Redesigning a minibinder against a DUF1735 domain-containing protein

The target was a DUF1735 domain-containing protein from the Bacteroidota/Chlorobiota group.

Target sequence: MKKLLLLTAIVFISTVACKKIDELTQFEMEYNESVVIPSSSGLNLPFNLFTPEVESNSESAFAVNDTRKDLIEEIQLIELELTVSSPSNSDFSFLKSIDVYISAEGLSERRIAWGDNIPENKSSIQLETTDADLQEFIKKDEFKLRLNTITDEAMSSDHTIDVHSVFFVDAEILGQ

Starting binder sequence: QSLQERLEEMLREVKENEPEAYEAFQRQYQEIDPEGREEFIRRFLALMEFNRRQYEEYYRREAQ

The predicted pose of the binder on its target:
């Protein structure tokens, strides 16, 4: 009796243990877009800039990382960096504040980043980011960013701003 | 159409849809010396027309 009970317990334990091996994959998804702040700004008034629609390429990114859409646990924005790429030798001294919103088909818009204490004399700045799970937006084929912007310094020309975003993905690995 | 007429039309729209921008325009306009007011109006109209075009291009595409 003890030997039969031991054999049954060993087989049961082995099958349960195998299911626990394939738990997590973690990776980053990066996007780069540009917007233009018009030289007519600088009035200390809010205005909006929209990125082009961004292809998420999420299905490919998930597959390369051994996961899929229904195995995503969380996607967080961990970095949103703005860089003045034009004119040469420009900085963010003109920028008073910025709020960044994400939108996608069928979803309510959501704020994901902000800046309201902008360092002077920097050509590249990091925005504060929210802790929100953004997986529903990243899972869409496309998304857009809206930059609600206030500028308070006269500018002699349009400024091109590069927007670099990094999303951290926490997912389960595809099962066997 | 005169500059003043363009301003009045834009301010009606901005007051309804962008109340923060409306209030900021009114505060700043009162502080500007009279000789600078025409240029301020022209810049305001350019910026608000840019803002309108951003929204119209984006959201009207979705309606089709």
């Amino acid at each position: 009796m003890k030997k039969l009970l031991l054999l049954t317990a060993i087989v049961f334990i082995s099958t349960v243990a195998c299911k626990k091996i394939d738990e997590l994959t973690q990776f980053e998804m990066e996007y780069n877009e540009s917007v233009v702040i018009p030289s007519s700004s600088g009035l200390n008034l809010p205005f909006n800039l929209f990125t082009p629609e961004v292809e998420s390429n999420s299905e490919s990114a998930f597959a390369v990382n051994d996961t899929r859409k229904d195995l995503i646990e969380e996607i967080q924005l961990i970095e949103l960096e703005l860089t003045v790429s034009s004119p040469s030798n420009s900085d963010f001294s003109f920028l008073k504040s910025i709020d960044v919103y994400i939108s996608a088909e069928g979803l309510s818009e959501r704020r994901i980043a902000w800046g309201d204490n902008i360092p002077e004399n920097k050509s590249s700045i990091q925005l504060e980011t929210t802790d929100a799970d953004l997986q529903e937006f990243i899972k869409k084929d496309e998304f857009k960013l809206r930059l609600n912007t206030i500028t308070d310094e006269a500018m002699s020309s349009d400024h091109t701003i590069d927007v670099h975003s990094v999303f951290f993905v926490d997912a389960e690995i595809l099962g066997q | 159409q005169s500059l003043q007429e363009r301003l009045e039309e834009m301010l009606r729209e901005v007051k309804e849809n962008e109340p923060e921008a409306y209030e900021a325009f009114q505060r700043q306009y009162q502080e500007i010396d009279p000789e600078g007011r025409e240029e301020f109006i022209r810049r305001f109209l350019a910026l608000m027309e840019f803002n309108r075009r951003q929204y119209e291009e984006y959201y009207r595409r979705e309606a089709q």

All structures and effects on binding described here were computed, and none was measured in a laboratory.

Given Arg43→Trp, Ala46→Leu and Leu47→Phe in the binder, the first variant was expected to fall far short of the starting design. Arg43 had hydrogen-bonded to the backbone of target Ser41, and Leu47 had rested against target Ser41 and Phe47. The variant could not be placed reliably, so crowding by the larger side chains was only a possible explanation.

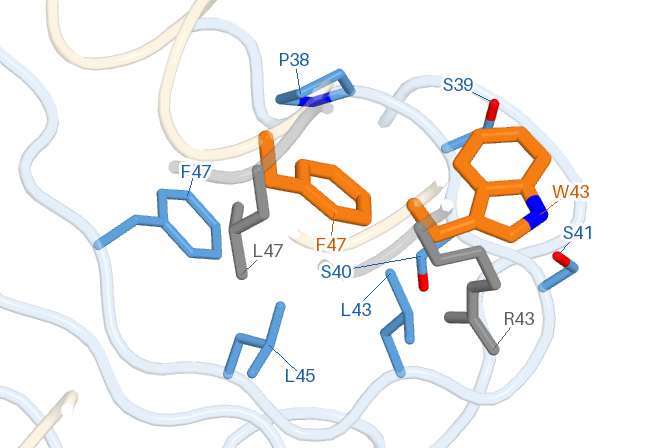
Leu47→Phe and Arg43→Trp near target Ser41, Leu43 and Phe47, with old side chains gray, new ones orange and target residues blue. Throughout, dashed lines are the polar contacts of just the one model drawn; the description keeps to bonds found in a majority of the models.

The predicted binding of the Ala21→Tyr, Gln28→Leu, Leu47→Ile and Phe50→Gln variant greatly underperformed the starting design, still the current lead. No dependable arrangement emerged. Binder Phe50 had covered target Pro38, Phe47 and Leu49, a nonpolar patch that probably suited glutamine poorly, although the other replacements could have contributed.

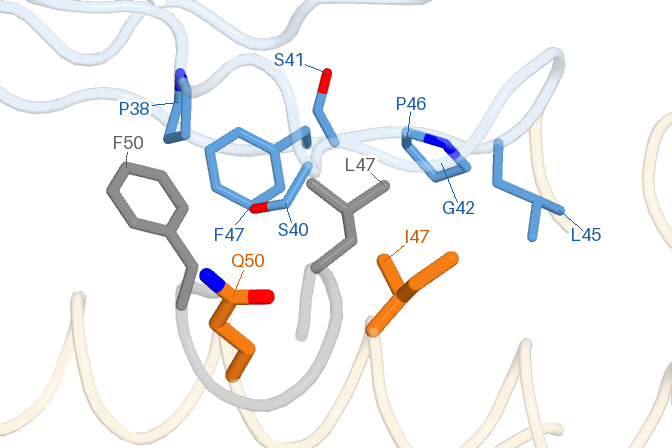
Leu47→Ile and Phe50→Gln beside target Pro38, Ser41 and Phe47.

When Gln28→His, Asn51→His and Tyr55→His were introduced, the modelled complex was much weaker. Gln28 had hydrogen-bonded to the backbone of target Leu43, and Asn51 and Tyr55 to target Asn48. Histidine can form such bonds, but its different reach and shape may not have fitted. The new contacts remained uncertain.

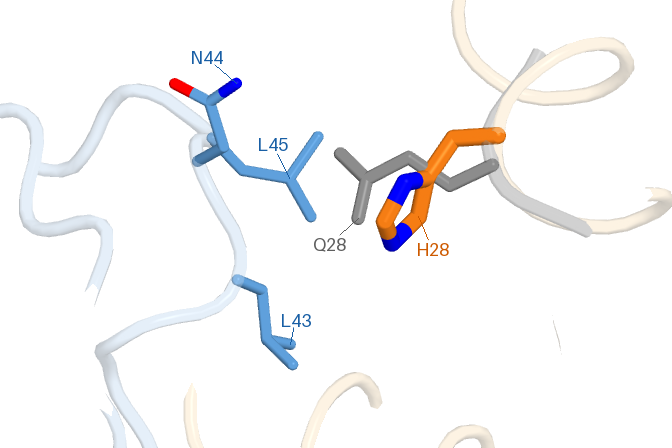
Gln28→His near target Leu43, Asn44 and Leu45, with the variant laid onto the earlier design's pose.

The Arg43→Tyr, Met48→Trp, Gln54→Met and Tyr58→Gln variant, modelled with the target, was seemingly a far weaker binder. It found no convincing position. Arg43 and Gln54 had bonded to the target backbone at Ser41 and Phe50 respectively, so anchors at both ends of the site may have been lost together.

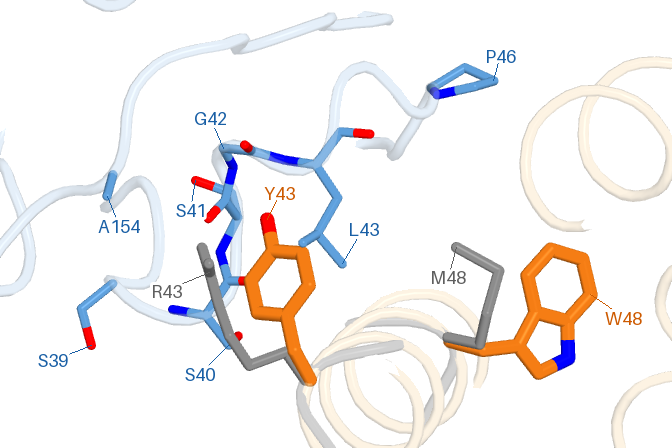
Arg43→Tyr and Met48→Trp near target Ser41, Leu43 and Pro46, with the variant superimposed on the earlier pose.

Leu47→Val and Phe50→Tyr gave a predicted binder far poorer than the current lead. Both original side chains had touched target Phe47. Valine is shorter and tyrosine adds a polar hydroxyl, so this patch perhaps tolerated little change, though the new complex was too uncertain to show it.

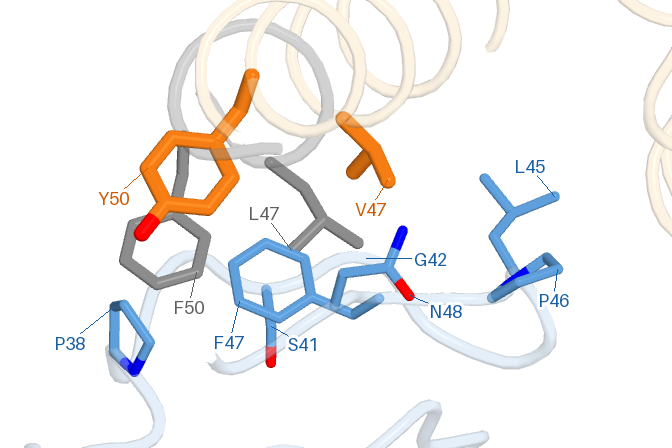
Leu47→Val and Phe50→Tyr beside target Pro38, Ser41 and Phe47.

Given Ser2→Thr, Asn51→Gln and Tyr58→His, the variant was expected to surpass the current lead in binding. Gln51 kept the bond to the backbone of target Asn48 and traded the side-chain bond for packing. Tyr58 had contacted target Phe50, Lys144 and Ser103, whereas His58 lay against target Phe50, Thr51 and Pro52. Thr2 made no lasting contact, and binder Gln28 lost its hydrogen bond. Better fit may have outweighed the lost bonds. All three replacements were carried forward.

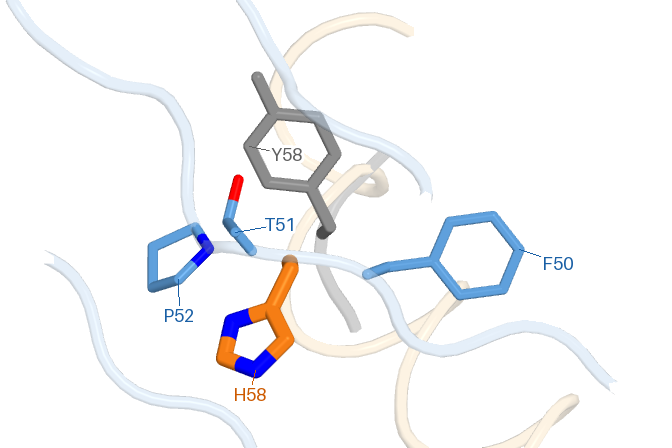
Tyr58→His beside target Phe50, Thr51 and Pro52, with the old binder laid onto the new pose.

The computed binding of the Gln28→Tyr, Phe40→Tyr, Glu56→Arg and Arg60→Gly variant outperformed the current lead. Tyr28 settled against target Asn44, which glutamine had only grazed. Tyr40 preserved the packing on target Leu43 and added a hydrogen bond to its backbone, something a phenylalanine side chain cannot offer. Binder Leu47 also reached that leucine. Binder positions 56 and 60 had no consistent contacts, making the tyrosines the likelier contributors. All four replacements were kept.

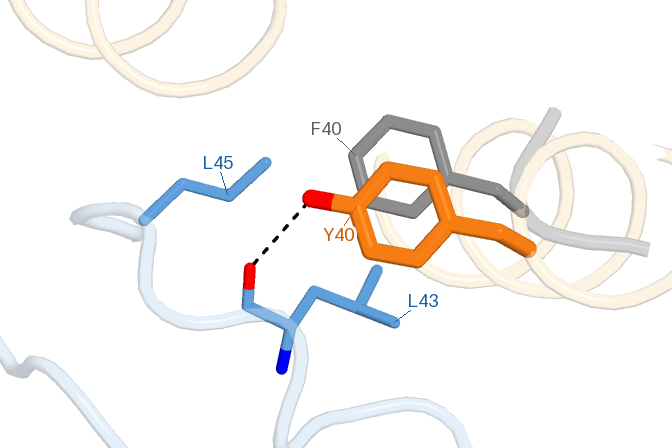
Phe40→Tyr beside target Leu43 and Leu45.

When Phe25→Met, Ala46→Leu, Gln54→Asn and Tyr59→Ser were introduced, the predicted complex was much weaker. Met25 gained packing on target Leu45, and Asn54 retained glutamine's contacts. Ser59 bonded to target Lys144 but gave up tyrosine's contact with target Phe50, while binder Tyr55 lost its bond to target Asn48. These losses apparently mattered more than the packing gained elsewhere.

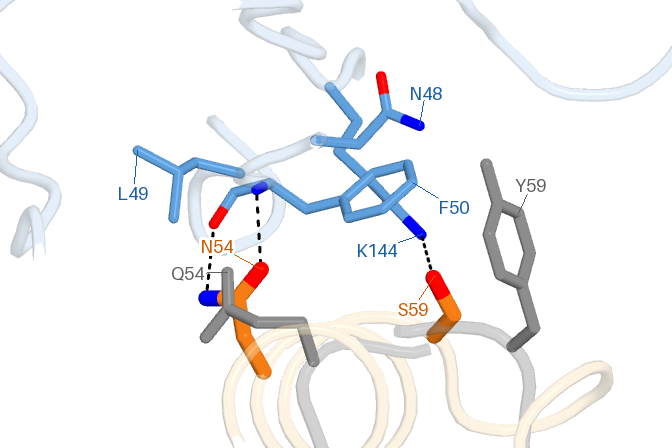
Gln54→Asn and Tyr59→Ser near target Asn48, Phe50 and Lys144.

The Phe25→His, Tyr40→Leu and Gln54→Phe variant, modelled in the complex, seemed a far weaker binder. Its placement was unreliable. Leucine and phenylalanine side chains could not reproduce the bonds from Tyr40 and Gln54 to the backbone of target Leu43 and Phe50, a plausible cause.

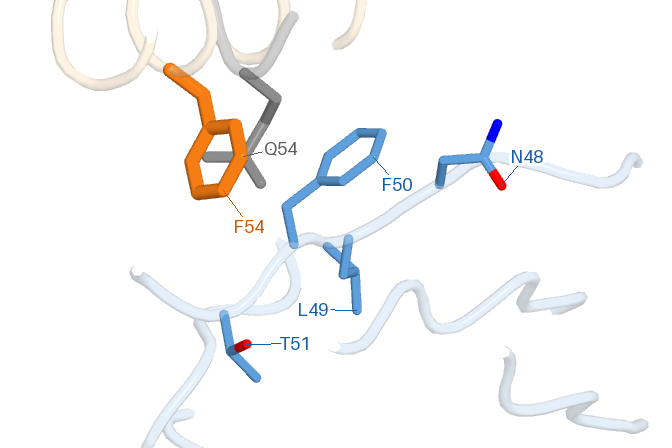
Gln54→Phe near target Asn48, Leu49 and Phe50, with the variant overlaid on the earlier pose.

Ala21→Val and Gln30→Pro gave a predicted binder better than the current lead. Valine met target Pro46 as alanine had, perhaps with more nonpolar surface. Binder position 30 had no stable contact before or after, though proline can bend a helix, and binder Ala24 eased away from target Leu45. The contacts did not clearly explain the gain. Both replacements were retained.

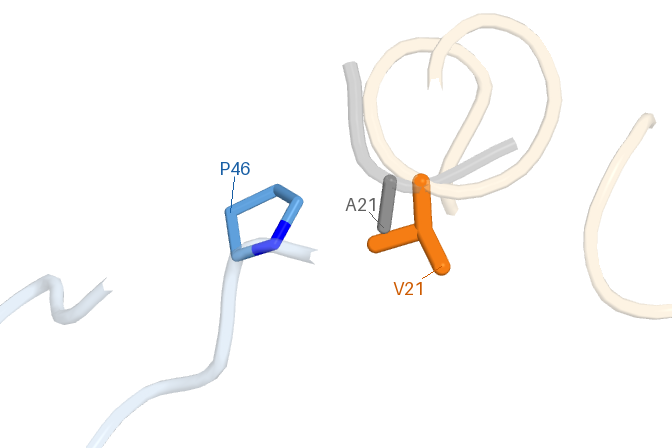
Ala21→Val beside target Pro46.

Given Tyr28→Leu and His58→Ile, the variant was expected to fall short of the current lead. Leu28 touched target Asn44 and Leu45, and Ile58 touched target Phe50, Thr51 and Pro52. However, the bond that the His58 backbone made to target Lys144 in the current lead disappeared. Binder Leu47 and Phe50 lost packing on target Leu43 and Leu49 respectively, and binder Tyr55 lost its hydrogen bond, suggesting that the binder had shifted.

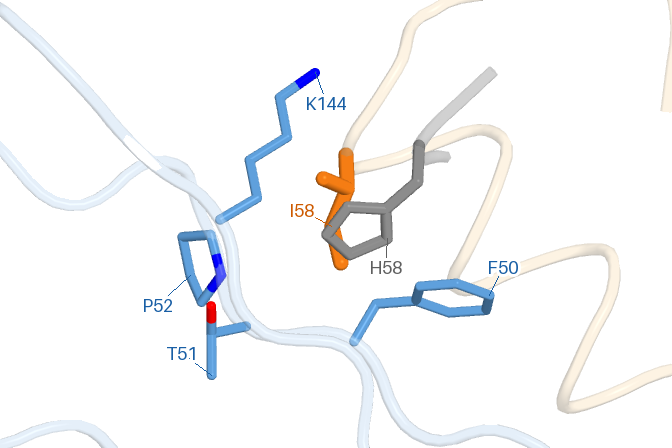
His58→Ile among target Phe50, Thr51, Pro52 and Lys144.

The predicted binding of the Glu18→Asp, Tyr28→Asn, Pro30→Ala and Ala46→Pro variant underperformed the current lead. Asn28 exchanged ring packing for bonds to the backbone of target Leu43 and Asn44. Binder Phe44 gained contact with target Leu43, but binder Leu47 lost it, and binder Phe25 no longer pressed on target Leu45. The altered packing, or a proline within the helix at position 46, may have been responsible.

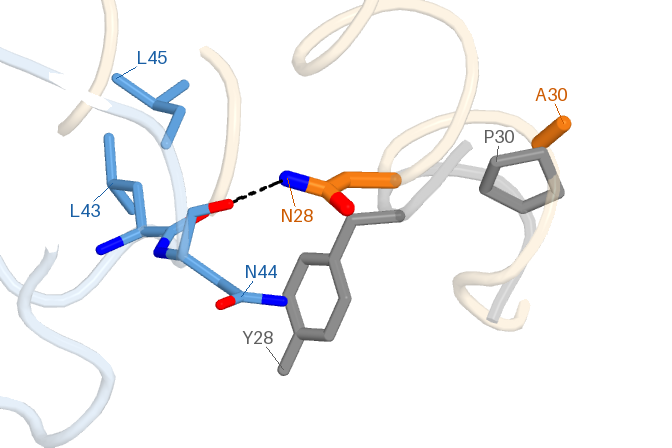
Tyr28→Asn and Pro30→Ala with target Leu43, Asn44 and Leu45.

When Phe25→Asn and Tyr28→Thr were introduced, the computed complex was weaker. The rings had lain against target Leu45 and Asn44, which the small polar side chains merely brushed. Target Leu43 also lost its bond from binder Tyr40 and its packing with binder Leu47. The rings probably helped seat this target loop against their neighbours.

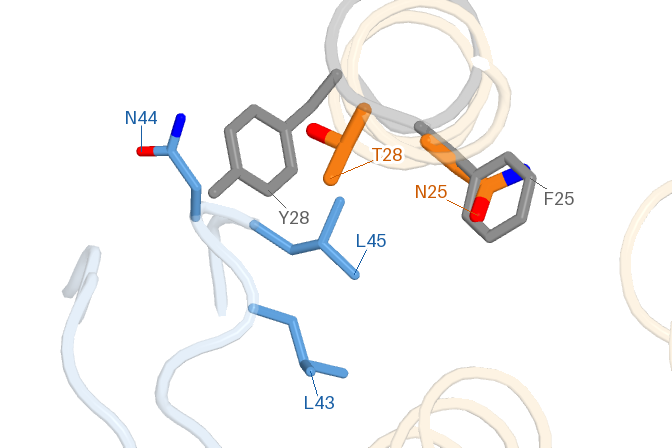
Tyr28→Thr and Phe25→Asn beside target Leu43, Asn44 and Leu45.

The Val21→Ala, Arg53→Glu and His58→Phe variant, modelled with the target, was seemingly a weaker binder. Ala21 only skimmed target Pro46, whereas Phe58 kept histidine's contacts and added target Thr51 and Pro52. This was consistent with a benefit from valine, but neither the new ring nor the charge reversal at binder position 53, outside the contact surface, could be excluded.

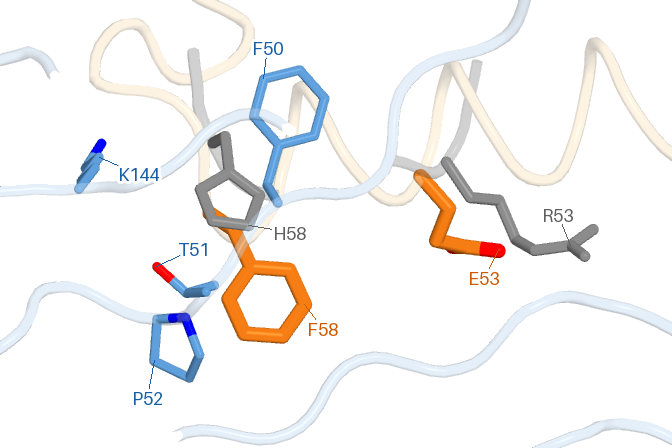
His58→Phe and Arg53→Glu with target Phe50, Thr51, Pro52 and Lys144.

Tyr28→Val, Tyr40→Ser and Arg43→Leu gave a predicted binder far poorer than the current lead. Val28 and Ser40 scarcely reached the target. The new leucine lay against target Ser40 and Leu43, but the bonds to the backbone of target Ser41 and Leu43 were gone. The loop apparently needed long side chains combining packing with a polar tip.

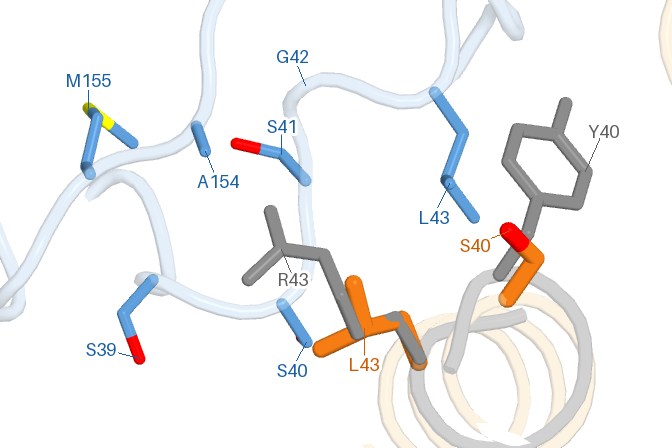
Arg43→Leu and Tyr40→Ser near target Ser40, Ser41, Leu43 and Ala154.

Given Phe50→Glu and Gln51→Thr, the variant was expected to fall far short of the current lead. Glu50 still met target Pro38 but lost target Leu49. Thr51 touched target Phe47 instead of bonding to target Asn48, which also lost its bond from binder Tyr55. New bonds elsewhere, to target Asn148 and Val36, seemingly could not offset these losses and a charge beside a nonpolar patch.

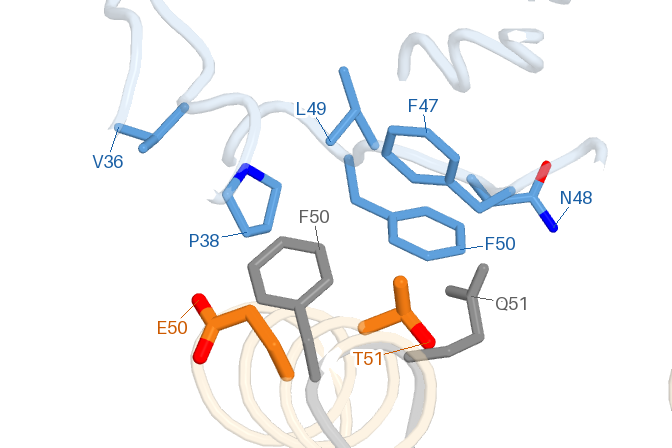
Gln51→Thr and Phe50→Glu near target Pro38, Phe47, Asn48 and Leu49.

The computed binding of the Ala24→Ile, Tyr28→Thr, Gln54→Phe and His58→Met variant greatly underperformed the current lead. Ile24 met target Leu45, and Phe54 and Met58 met target Phe50, but hydrogen bonds to target Phe50 and Lys144 vanished. Thr28 made no regular contact and, as in the earlier Thr28 variant, binder Phe25, Tyr40 and Leu47 lost interactions with the loop. Nonpolar contact alone appeared to be a poor substitute.

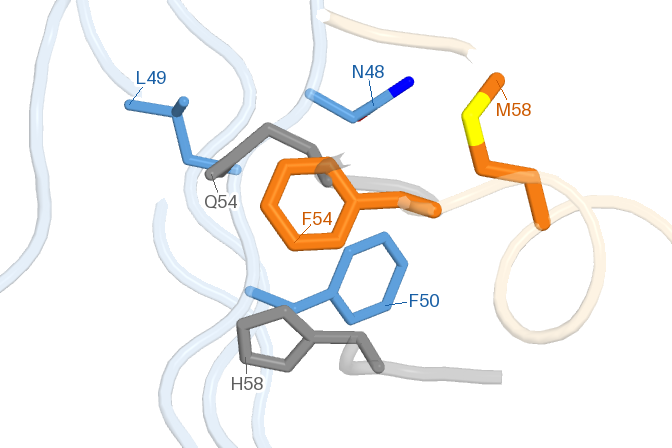
His58→Met and Gln54→Phe near target Asn48, Leu49 and Phe50, with the old binder laid onto the new pose.

The best design overall was therefore the variant that added Ala21→Val and Gln30→Pro to Ser2→Thr, Gln28→Tyr, Phe40→Tyr, Asn51→Gln, Glu56→Arg, Tyr58→His and Arg60→Gly. It was predicted to bind far better than the starting design, with a confidently modelled interface.

Final binder sequence: QTLQERLEEMLREVKENEPEVYEAFQRYYPEIDPEGREEYIRRFLALMEFQRRQYREHYGREAQ

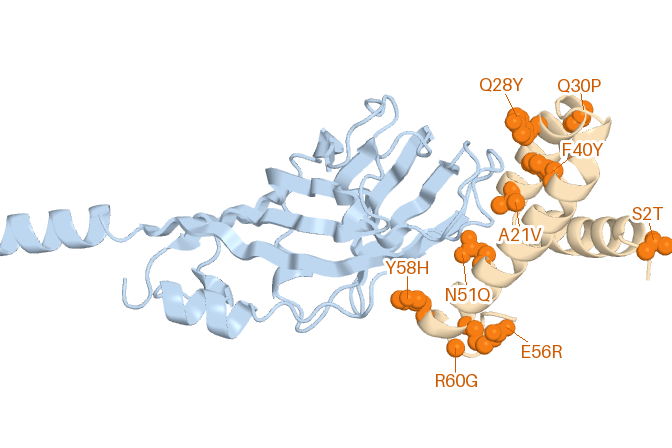
The whole final complex, with the target pale blue, the binder pale orange and side chains that differ from the start as orange spheres.

Along the target loop from Ser41 to Pro46, the predictions favored large side chains supported by hydrogen bonds to the target backbone. Binder Tyr40 and Arg43 supplied both packing and bonds, binder Phe25 and Phe44 covered target Leu45, and the smaller binder Val21 met target Pro46. Binder Tyr28 lay on target Asn44, and every variant that removed it also lost the contact between binder Leu47 and target Leu43.

Along the target strand from Phe47 to Phe50, the predictions favored nonpolar leucine and phenylalanine at binder positions 47 and 50, and glutamines at 51 and 54 to bond with the target backbone. Binder Tyr55 bonded to target Asn48 and joined the rings of binder His58 and Tyr59 around target Phe50.

The predictions disfavored shrinking the contacting aromatic residues, placing polar or charged groups at binder position 50, and exchanging backbone-bonding side chains for nonpolar ones. Extra contacts alone were no guarantee of improvement. Because replacements always came in groups, each single-position preference remained an inference.